# Shaping a minibinder against RecX

The target was RecX from Denitrobacterium detoxificans, a member of a bacterial protein family known for regulating the recombinase RecA. Its site was a largely helical surface, where hydrophobic side chains lay among charged ones, many of them arginines.

Target sequence: MNSEGRGRAVSSFDPEPSVPKRRRSRRSNSEAHASGVERPSTPPFDRIIRLCAQRDRSQHELLERLVRAGYTQEESQSAVDRAAACGLVSDSRFAEAYIRSRVSMGKGRVAIERELQRKFGIDPAPFFEDEGASYGLSEDEQTQRAVAFLLKHEPRCKDVWGGAYRKLIAKGYAPSVASRATREWFESRD

Starting 66-residue minibinder: MPPEPDEEVRKEFLTIEARIIEDLLEEGESPEYIASVAKYLRKALERRASAGFPEEPLEEEEEEEE

A model of the two together, with the target as the first chain:
Amino acid sequence: MNSEGRGRAVSSFDPEPSVPKRRRSRRSNSEAHASGVERPSTPPFDRIIRLCAQRDRSQHELLERLVRAGYTQEESQSAVDRAAACGLVSDSRFAEAYIRSRVSMGKGRVAIERELQRKFGIDPAPFFEDEGASYGLSEDEQTQRAVAFLLKHEPRCKDVWGGAYRKLIAKGYAPSVASRATREWFESRD
Amino acid sequence: MPPEPDEEVRKEFLTIEARIIEDLLEEGESPEYIASVAKYLRKALERRASAGFPEEPLEEEEEEEE
Repeated sequence: MNSEGRGRAVSSFDPEPSVPKRRRSRRSNSEAHASGVERPSTPPFDRIIRLCAQRDRSQHELLERLVRAGYTQEESQSAVDRAAACGLVSDSRFAEAYIRSRVSMGKGRVAIERELQRKFGIDPAPFFEDEGASYGLSEDEQTQRAVAFLLKHEPRCKDVWGGAYRKLIAKGYAPSVASRATREWFESRD
Repeated sequence: MPPEPDEEVRKEFLTIEARIIEDLLEEGESPEYIASVAKYLRKALERRASAGFPEEPLEEEEEEEE
């Protein structure tokens, strides 16, 4: 229970009132998640450098992490902009490396696009203008990888077709690819 | 001699480092703070050169830095 309400603020008038209150309601740092969390004492740029030492990051991810750590939105955005201006962070560099990494792990295009958008705040559309061909994510290439995935991770349920299909959906393949790959895999077993 | 990163990659990292250090000097930061930043910055840039991503994109479970 580390949440703390700031509803203890009680209004006062200009002459010292005997009105109980609160205390001061420090508006300068009442961030949404700051209940029970002290304002950070280190500069936000120092936090960015430490986060980037763990792995490459997107600008949105850095902003979210700074605000969550207790920095104001304004100082967080300023620090992220500074990191981008000097080249420490780059959404295009991040996205290209991320796509290639996820493809090498057998993820489908749908999952990669969703992750870029939802987790990293990057519009995936520019990276897939060639239908993903530059990353090996054409429909045929995805189908081939999905069949290979099924050969290595065969379903064990009674409904083998449905099980295979659901595994591919979970890996982020679109329904059309998942259907094609399930069919090809199932027929190769016969 | 041990293997070294590509010369061009190393030059890029040094350029980014120099920009950040110059900004900190212009802002009047202490030499001790600047040295600390330089240490972590080199780690970040070396990590970028060898970048692997976690298998899961969810970073919420990373321990907060202390």

All structures and outcomes below came from computer predictions, not measurements. Each variant was made from, and compared with, the best design at that point, called the template.

At the start, the binder's first helix lay against the target's Phe45 and its Cys86 to Leu88 stretch, and the second ran past target residues Asp46 to Gln54. In the loop that followed, the binder's Phe53 nestled among the target's Phe94, Ala97, Tyr98 and Ser101.

## 1. R19A and Y33W

When R19A and Y33W were introduced, predicted binding stayed about the same. Shortening the binder's residue 19 removed its contact with the target's Cys86. In the second helix, the larger Trp33 kept tyrosine's contact with the target's Asp46 and also reached Pro43. A loss and a gain may have cancelled, and the template was kept.

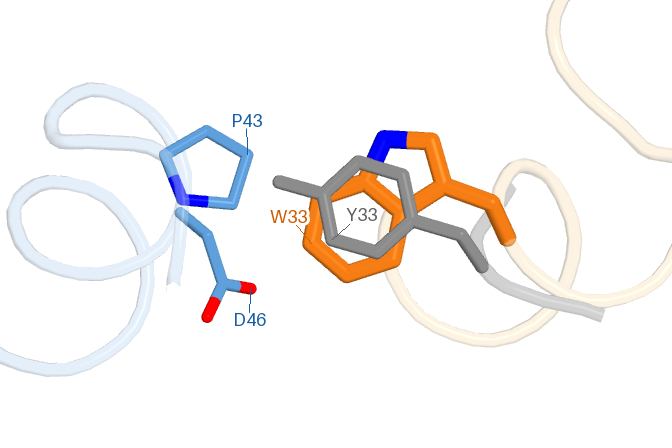
Y33W beside the target's Pro43 and Asp46, with the old side chain in gray, the new one in orange and target residues in blue. Throughout, dashed lines are the polar contacts of just the one model drawn; the text counts only contacts that most of the models share.

## 2. D23E, F53L, P54A and E65D

Compared with the template, D23E, F53L, P54A and E65D were predicted to roughly preserve affinity. The binder's Phe53 had occupied its aromatic patch, Pro54 had rested on the target's Arg55, and Asp23 had grazed the target's Arg82. The variant could not be placed reliably, so the tie was weak evidence that smaller loop residues would serve. It was set aside.

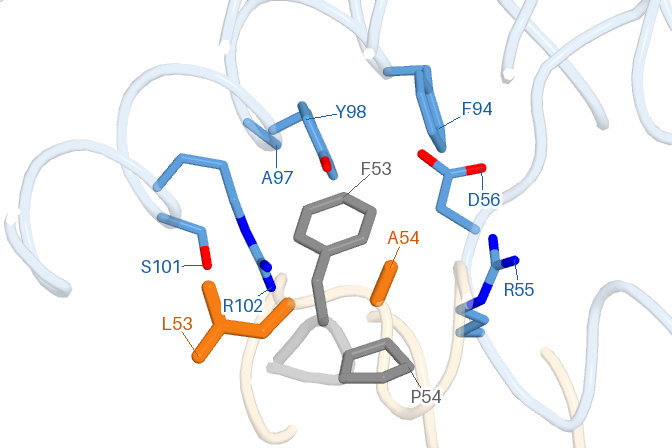
F53L and P54A laid onto the template's pose, near the target's Arg55, Phe94, Ala97 and Tyr98.

## 3. L45Y and E59Q

Here L45Y and E59Q kept modelled binding about level. Neither original residue, in the binder's second and third helices respectively, had a steady contact to lose. The variant's position on the target was uncertain, and the template stayed.

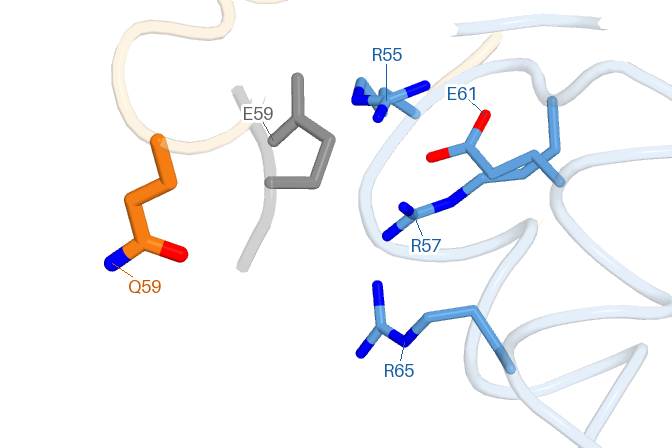
E59Q laid onto the template's pose, near the target's Arg55, Arg57, Glu61 and Arg65.

## 4. Y33I and P57W

After Y33I and P57W, predicted affinity was much the same. Ile33 only brushed the target's Asp46, where tyrosine had sat firmly. The loop's Trp57 spread over the target's Arg55, Phe94 and Tyr98, and the binder's Glu61 paired with Arg55. The extra loop contacts brought no net gain, and neither change was kept.

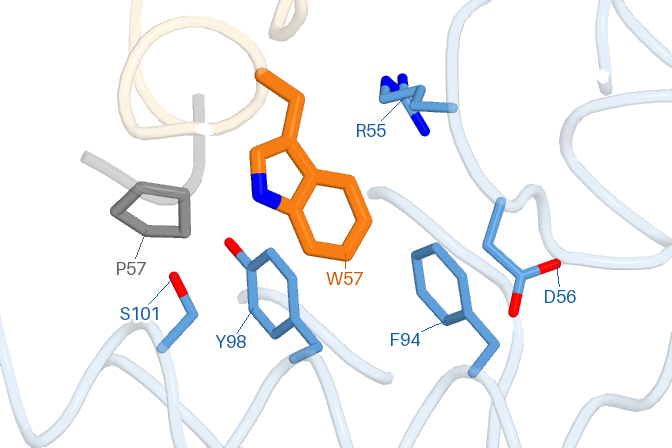
P57W near the target's Arg55, Phe94 and Tyr98, with the old binder laid onto the new pose.

## 5. E27Q and R48D

The pair E27Q and R48D underperformed the template in the prediction. The binder's Glu27 had formed a salt bridge with the target's Arg82, which neutral glutamine could not retain. Its Arg48 had lain against the target's Arg93, so an acid might have seemed a natural fit, but that same acid would also be near the target's Asp56. With no trustworthy pose the cause stayed open, and the pair was dropped.

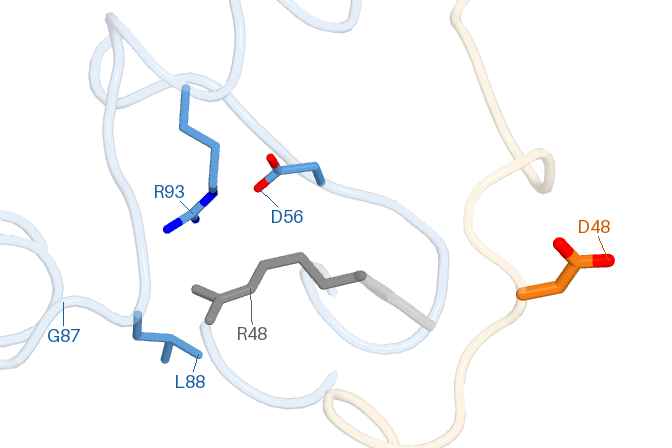
R48D laid onto the template's pose, near the target's Asp56, Gly87, Leu88 and Arg93.

## 6. L41E and E65T

For L41E and E65T, the model expected binding to fall. Leu41, in the binder's second helix, had lightly touched the target's Ile49 and Leu88, while Glu65 in the tail had no steady partner. A charge beside those hydrophobic residues was a plausible cost, although the variant's placement was too uncertain to show it. The template stood.

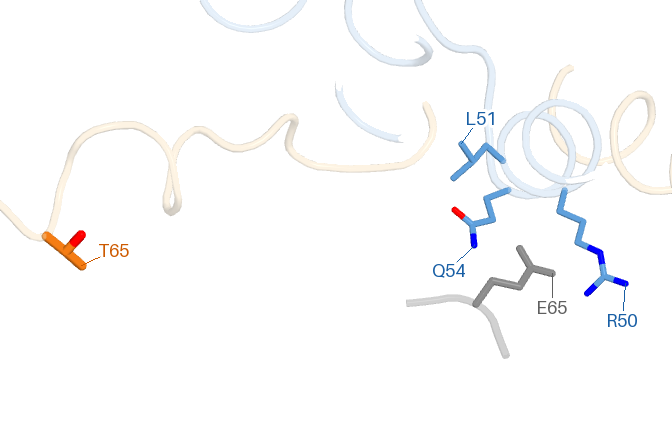
E65T laid onto the template's pose, near the target's Arg50, Leu51 and Gln54.

## 7. R19H and E27Q

Introducing R19H and E27Q gave tighter predicted binding. His19 kept arginine's contact with the target's Cys86 and added a hydrogen bond to its backbone. Gln27 gave up the salt bridge but still leaned on the target's Arg82.

The binder shifted, bringing its Asp23 against Cys86 and its second helix against the target's Phe13, while losing contacts with Phe45 and Gln54. Neither change could be credited alone, but E27Q was evidently tolerable in this company. This variant became the template.

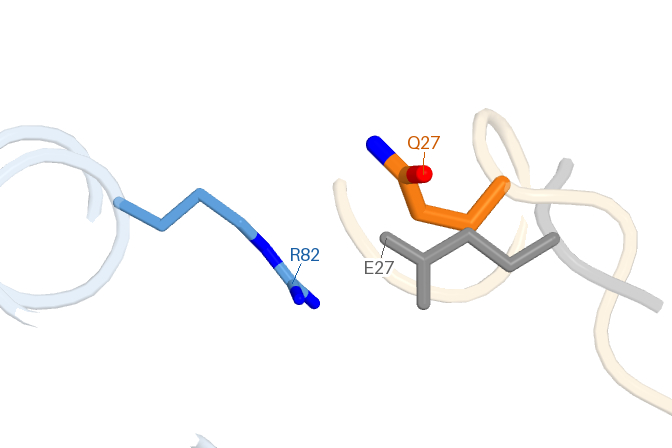
E27Q beside the target's Arg82.

## 8. I20V and D23I

Relative to the new template, I20V and D23I were predicted to enhance affinity. The binder's residue 20 moved from the target's Cys86 and Leu88 to Phe45 and Ile49. Ile23 traded aspartate's salt bridge for nonpolar contact with the target's Phe45 and Arg82.

As the first helix resettled, its Leu24 met the target's Ile49, its Gln27 reached Pro43, and its Glu26 took over the pairing with Arg82. The likely benefit was covering a hydrophobic patch while still giving the arginine a partner. Both changes were carried forward.

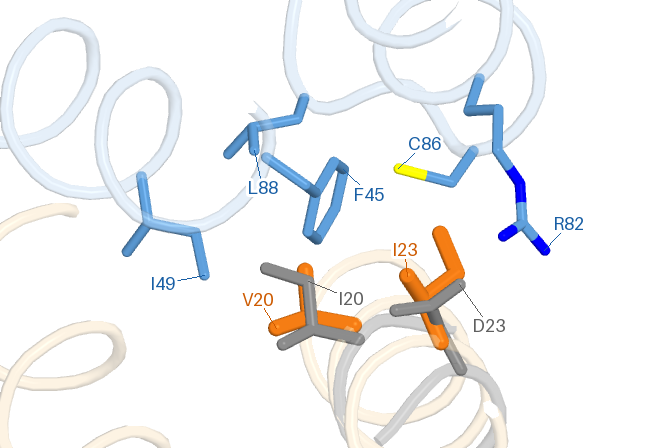
I20V and D23I among the target's Phe45, Ile49, Arg82, Cys86 and Leu88, with the old binder laid onto the new pose.

## 9. P3R and H19A

Here P3R and H19A left computed binding essentially steady. The binder's residue 3 made no lasting contact in either form. His19 had by now only been resting against the target's Cys86, and alanine managed that too, suggesting the ring mattered little in this pose. The template was retained.

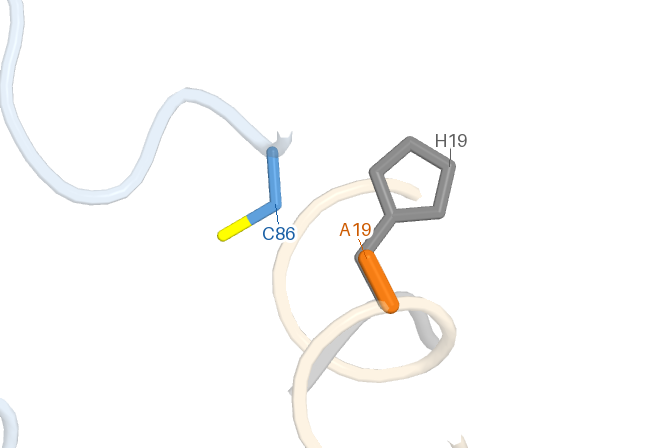
H19A beside the target's Cys86.

## 10. V20F and L24Y

After V20F and L24Y, predicted affinity was far lower. Phe20 kept the target's Ile49 but lost Phe45. Tyr24 left Ile49 for Phe45 and hydrogen-bonded to the target's Asp46, while the binder's Gln27 lost its hold on both Pro43 and Asp46. The two rings were probably too bulky for a face that had fitted closely with smaller side chains. Both were discarded.

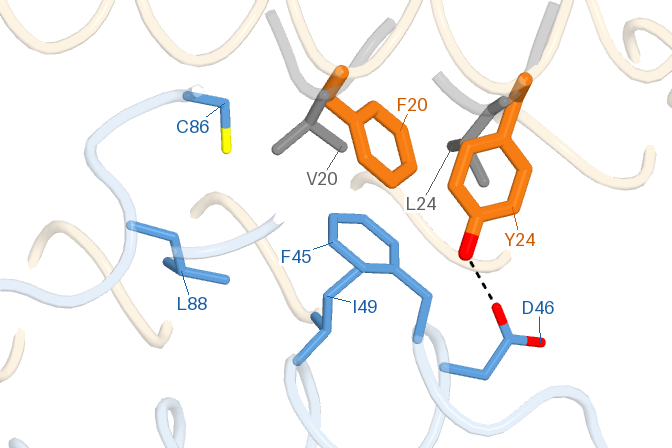
V20F and L24Y near the target's Phe45, Asp46 and Ile49.

## 11. R48D, F53W, P57S and E60F

The set R48D, F53W, P57S and E60F fell far behind the template in predicted binding. The binder's Arg48 had by then been hydrogen-bonding to the backbone of the target's Cys52, lying along Arg55 and forming a salt bridge with Asp56. Aspartate would be short and oppositely charged for that role, and tryptophan might crowd the patch that held the binder's Phe53. Residues 57 and 60 had offered little contact. No dependable pose emerged, and the set was dropped.

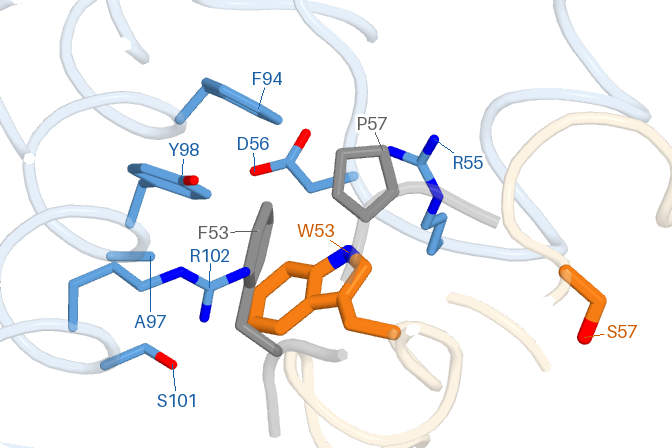
F53W and P57S laid onto the template's pose, near the target's Phe94, Ala97, Tyr98 and Arg102.

## 12. I23V and R48E

For I23V and R48E, the model expected binding to drop sharply. Valine shortened a binder side chain that had spanned the target's Phe45 and Arg82, and glutamate replaced the partner of the target's Asp56 with a like charge. The pose was unreliable, but a second kind of acid at position 48 had now accompanied a loss. The template was unchanged.

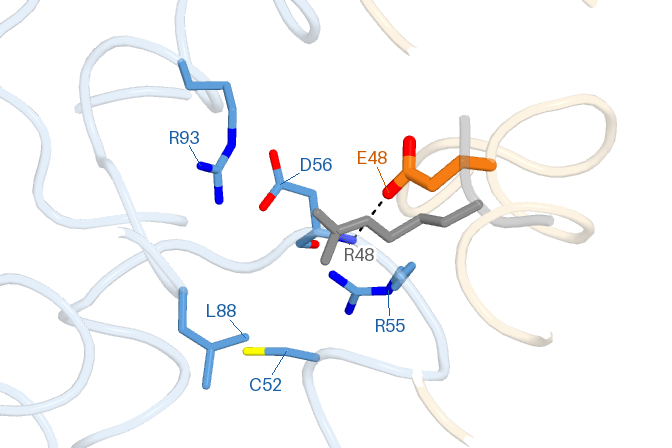
R48E near the target's Cys52, Arg55, Asp56 and Arg93.

## 13. E26D, E56W, P57E and E62D

With E26D, E56W, P57E and E62D introduced, the prediction was looser binding. The shorter Asp26 only skimmed the target's Arg82, losing glutamate's salt bridge. The binder's Glu57 gained one with the target's Arg55, while its Trp56 and Asp62 found no steady partners. Reach at position 26 may have mattered more than the new loop pairing. Nothing was carried forward.

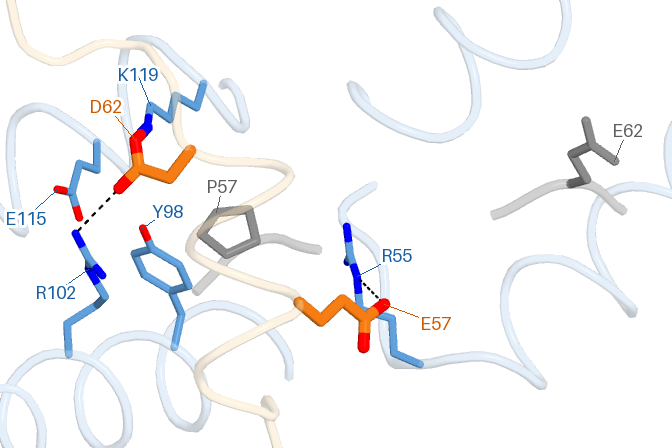
E62D and P57E near the target's Arg55, Tyr98, Arg102 and Lys119, with the old binder laid onto the new pose.

## 14. E7P, A35R, V37Q and E63L

Against the template, E7P, A35R, V37Q and E63L were predicted to improve affinity. The binder's positions 7, 35 and 63 had no steady target contact before or after, and Gln37 touched the target's Ile49 less than valine had. The binder moved, and its Arg47 gained a hydrogen bond to the backbone of the target's Ala53. The changed residues' own contacts did not explain the gain. This variant became the template.

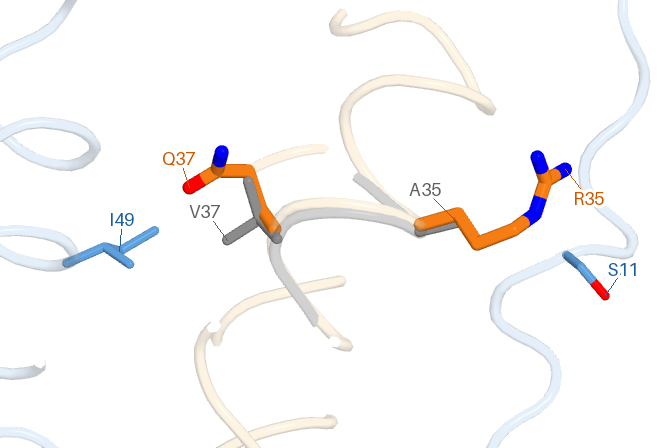
V37Q and A35R with the target's Ser11 and Ile49, the old binder laid onto the new pose.

## 15. I23L and F53Y

Here I23L and F53Y greatly lowered predicted binding. Leu23 kept the target's Arg82 but exchanged Phe45 for Cys86, and the binder's Val20 and Leu24 both came off the target's Ile49. Tyr53 retained only a faint contact with the target's Ala97. A different branch point and an added hydroxyl looked modest, yet both hydrophobic anchors loosened. Either change could have been responsible, and neither was kept.

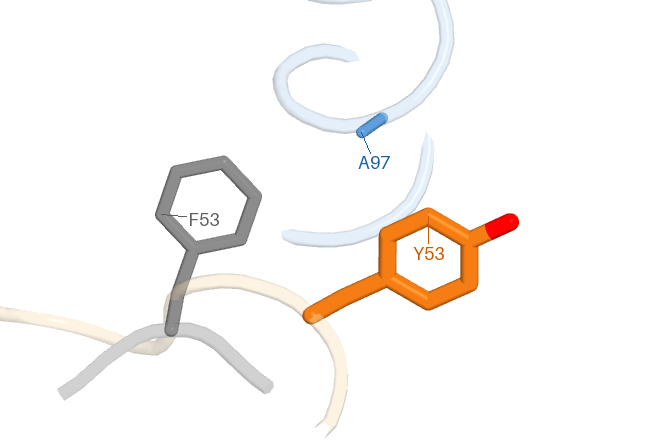
F53Y near the target's Ala97, with the old binder laid onto the new pose.

## 16. E17I, L24F, E29L and E64K

After E17I, L24F, E29L and E64K, modelled affinity was much lower. The binder's Leu24 had rested on the target's Ile49, and its Glu29 had sat near the like-charged Asp46. Glu17 and Glu64 had no steady contacts. The variant could not be docked with confidence, though a ring at position 24 was again a suspect. The template stayed.

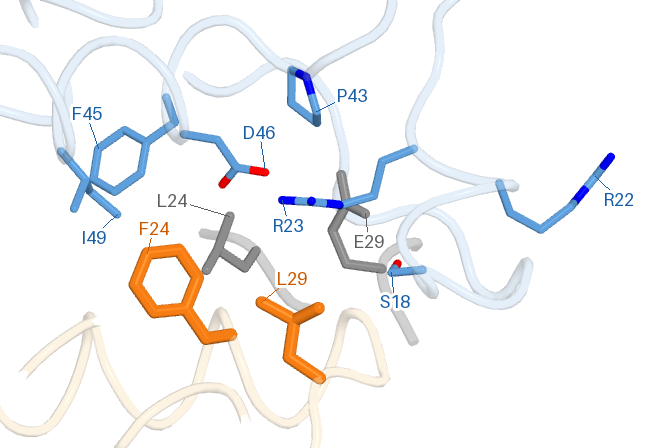
L24F and E29L near the target's Pro43, Phe45, Asp46 and Ile49.

## 17. E26W and E29Y

The combination of E26W and E29Y badly trailed the template in the prediction. Trp26 lost the salt bridge with the target's Arg82 and found no replacement. Tyr29 removed a like charge near the target's Asp46 and touched Pro43, but the shifted binder lost its contact from Leu24 to Ile49, its hydrogen bond from Gln27 to Asp46 and its salt bridge from Glu12 to Arg93. New second-helix contacts apparently could not compensate, and the pair was dropped.

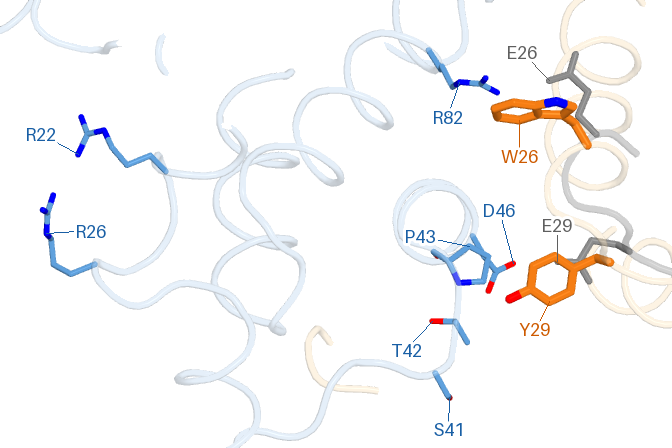
E29Y and E26W near the target's Pro43, Asp46 and Arg82.

## The final design

The best design was variant 14, which carried E7P, R19H, I20V, D23I, E27Q, A35R, V37Q and E63L. Its interface was modelled with confidence, and its predicted binding was far better than the starting design's.

Final sequence: MPPEPDPEVRKEFLTIEAHVIEILLEQGESPEYIRSQAKYLRKALERRASAGFPEEPLEEEELEEE

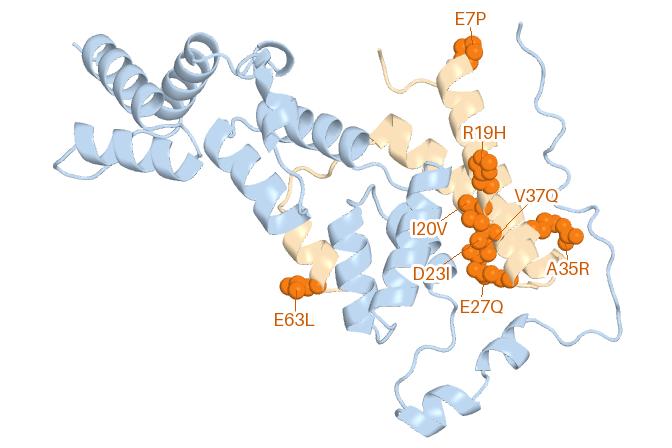
The final complex, with the target in pale blue, the binder in pale orange and side chains that differ from the start as orange spheres.

## What this target wants

The predictions favored compact aliphatic side chains over the target's Phe45 and Ile49, supplied by the binder's Val20, Ile23 and Leu24, with Ile16 and Leu41 covering the target's Leu88. They also favored phenylalanine at binder position 53, against the target's Phe94, Ala97, Tyr98 and Ser101.

Around these anchors, the preferred polar residues were long enough to reach their partners. The binder's Glu26 paired with the target's Arg82, Glu12 with Arg93, and Arg48 with Asp56 and the Cys52 backbone. Its Gln27 and Tyr33 hydrogen-bonded to the target's Asp46, while position 19 appeared more forgiving.

Since every variant combined changes, the warnings are inferences. The predictions argued against rings at binder positions 20 and 24, acids at 41 and 48, and replacing Ile23 or Glu26, even with close relatives. Tyrosine and tryptophan at 53 both accompanied large predicted losses. Removing an apparent charge clash at 29 or 48 never came with a gain, so the predictions favored weighing all of a residue's neighbors before changing its charge.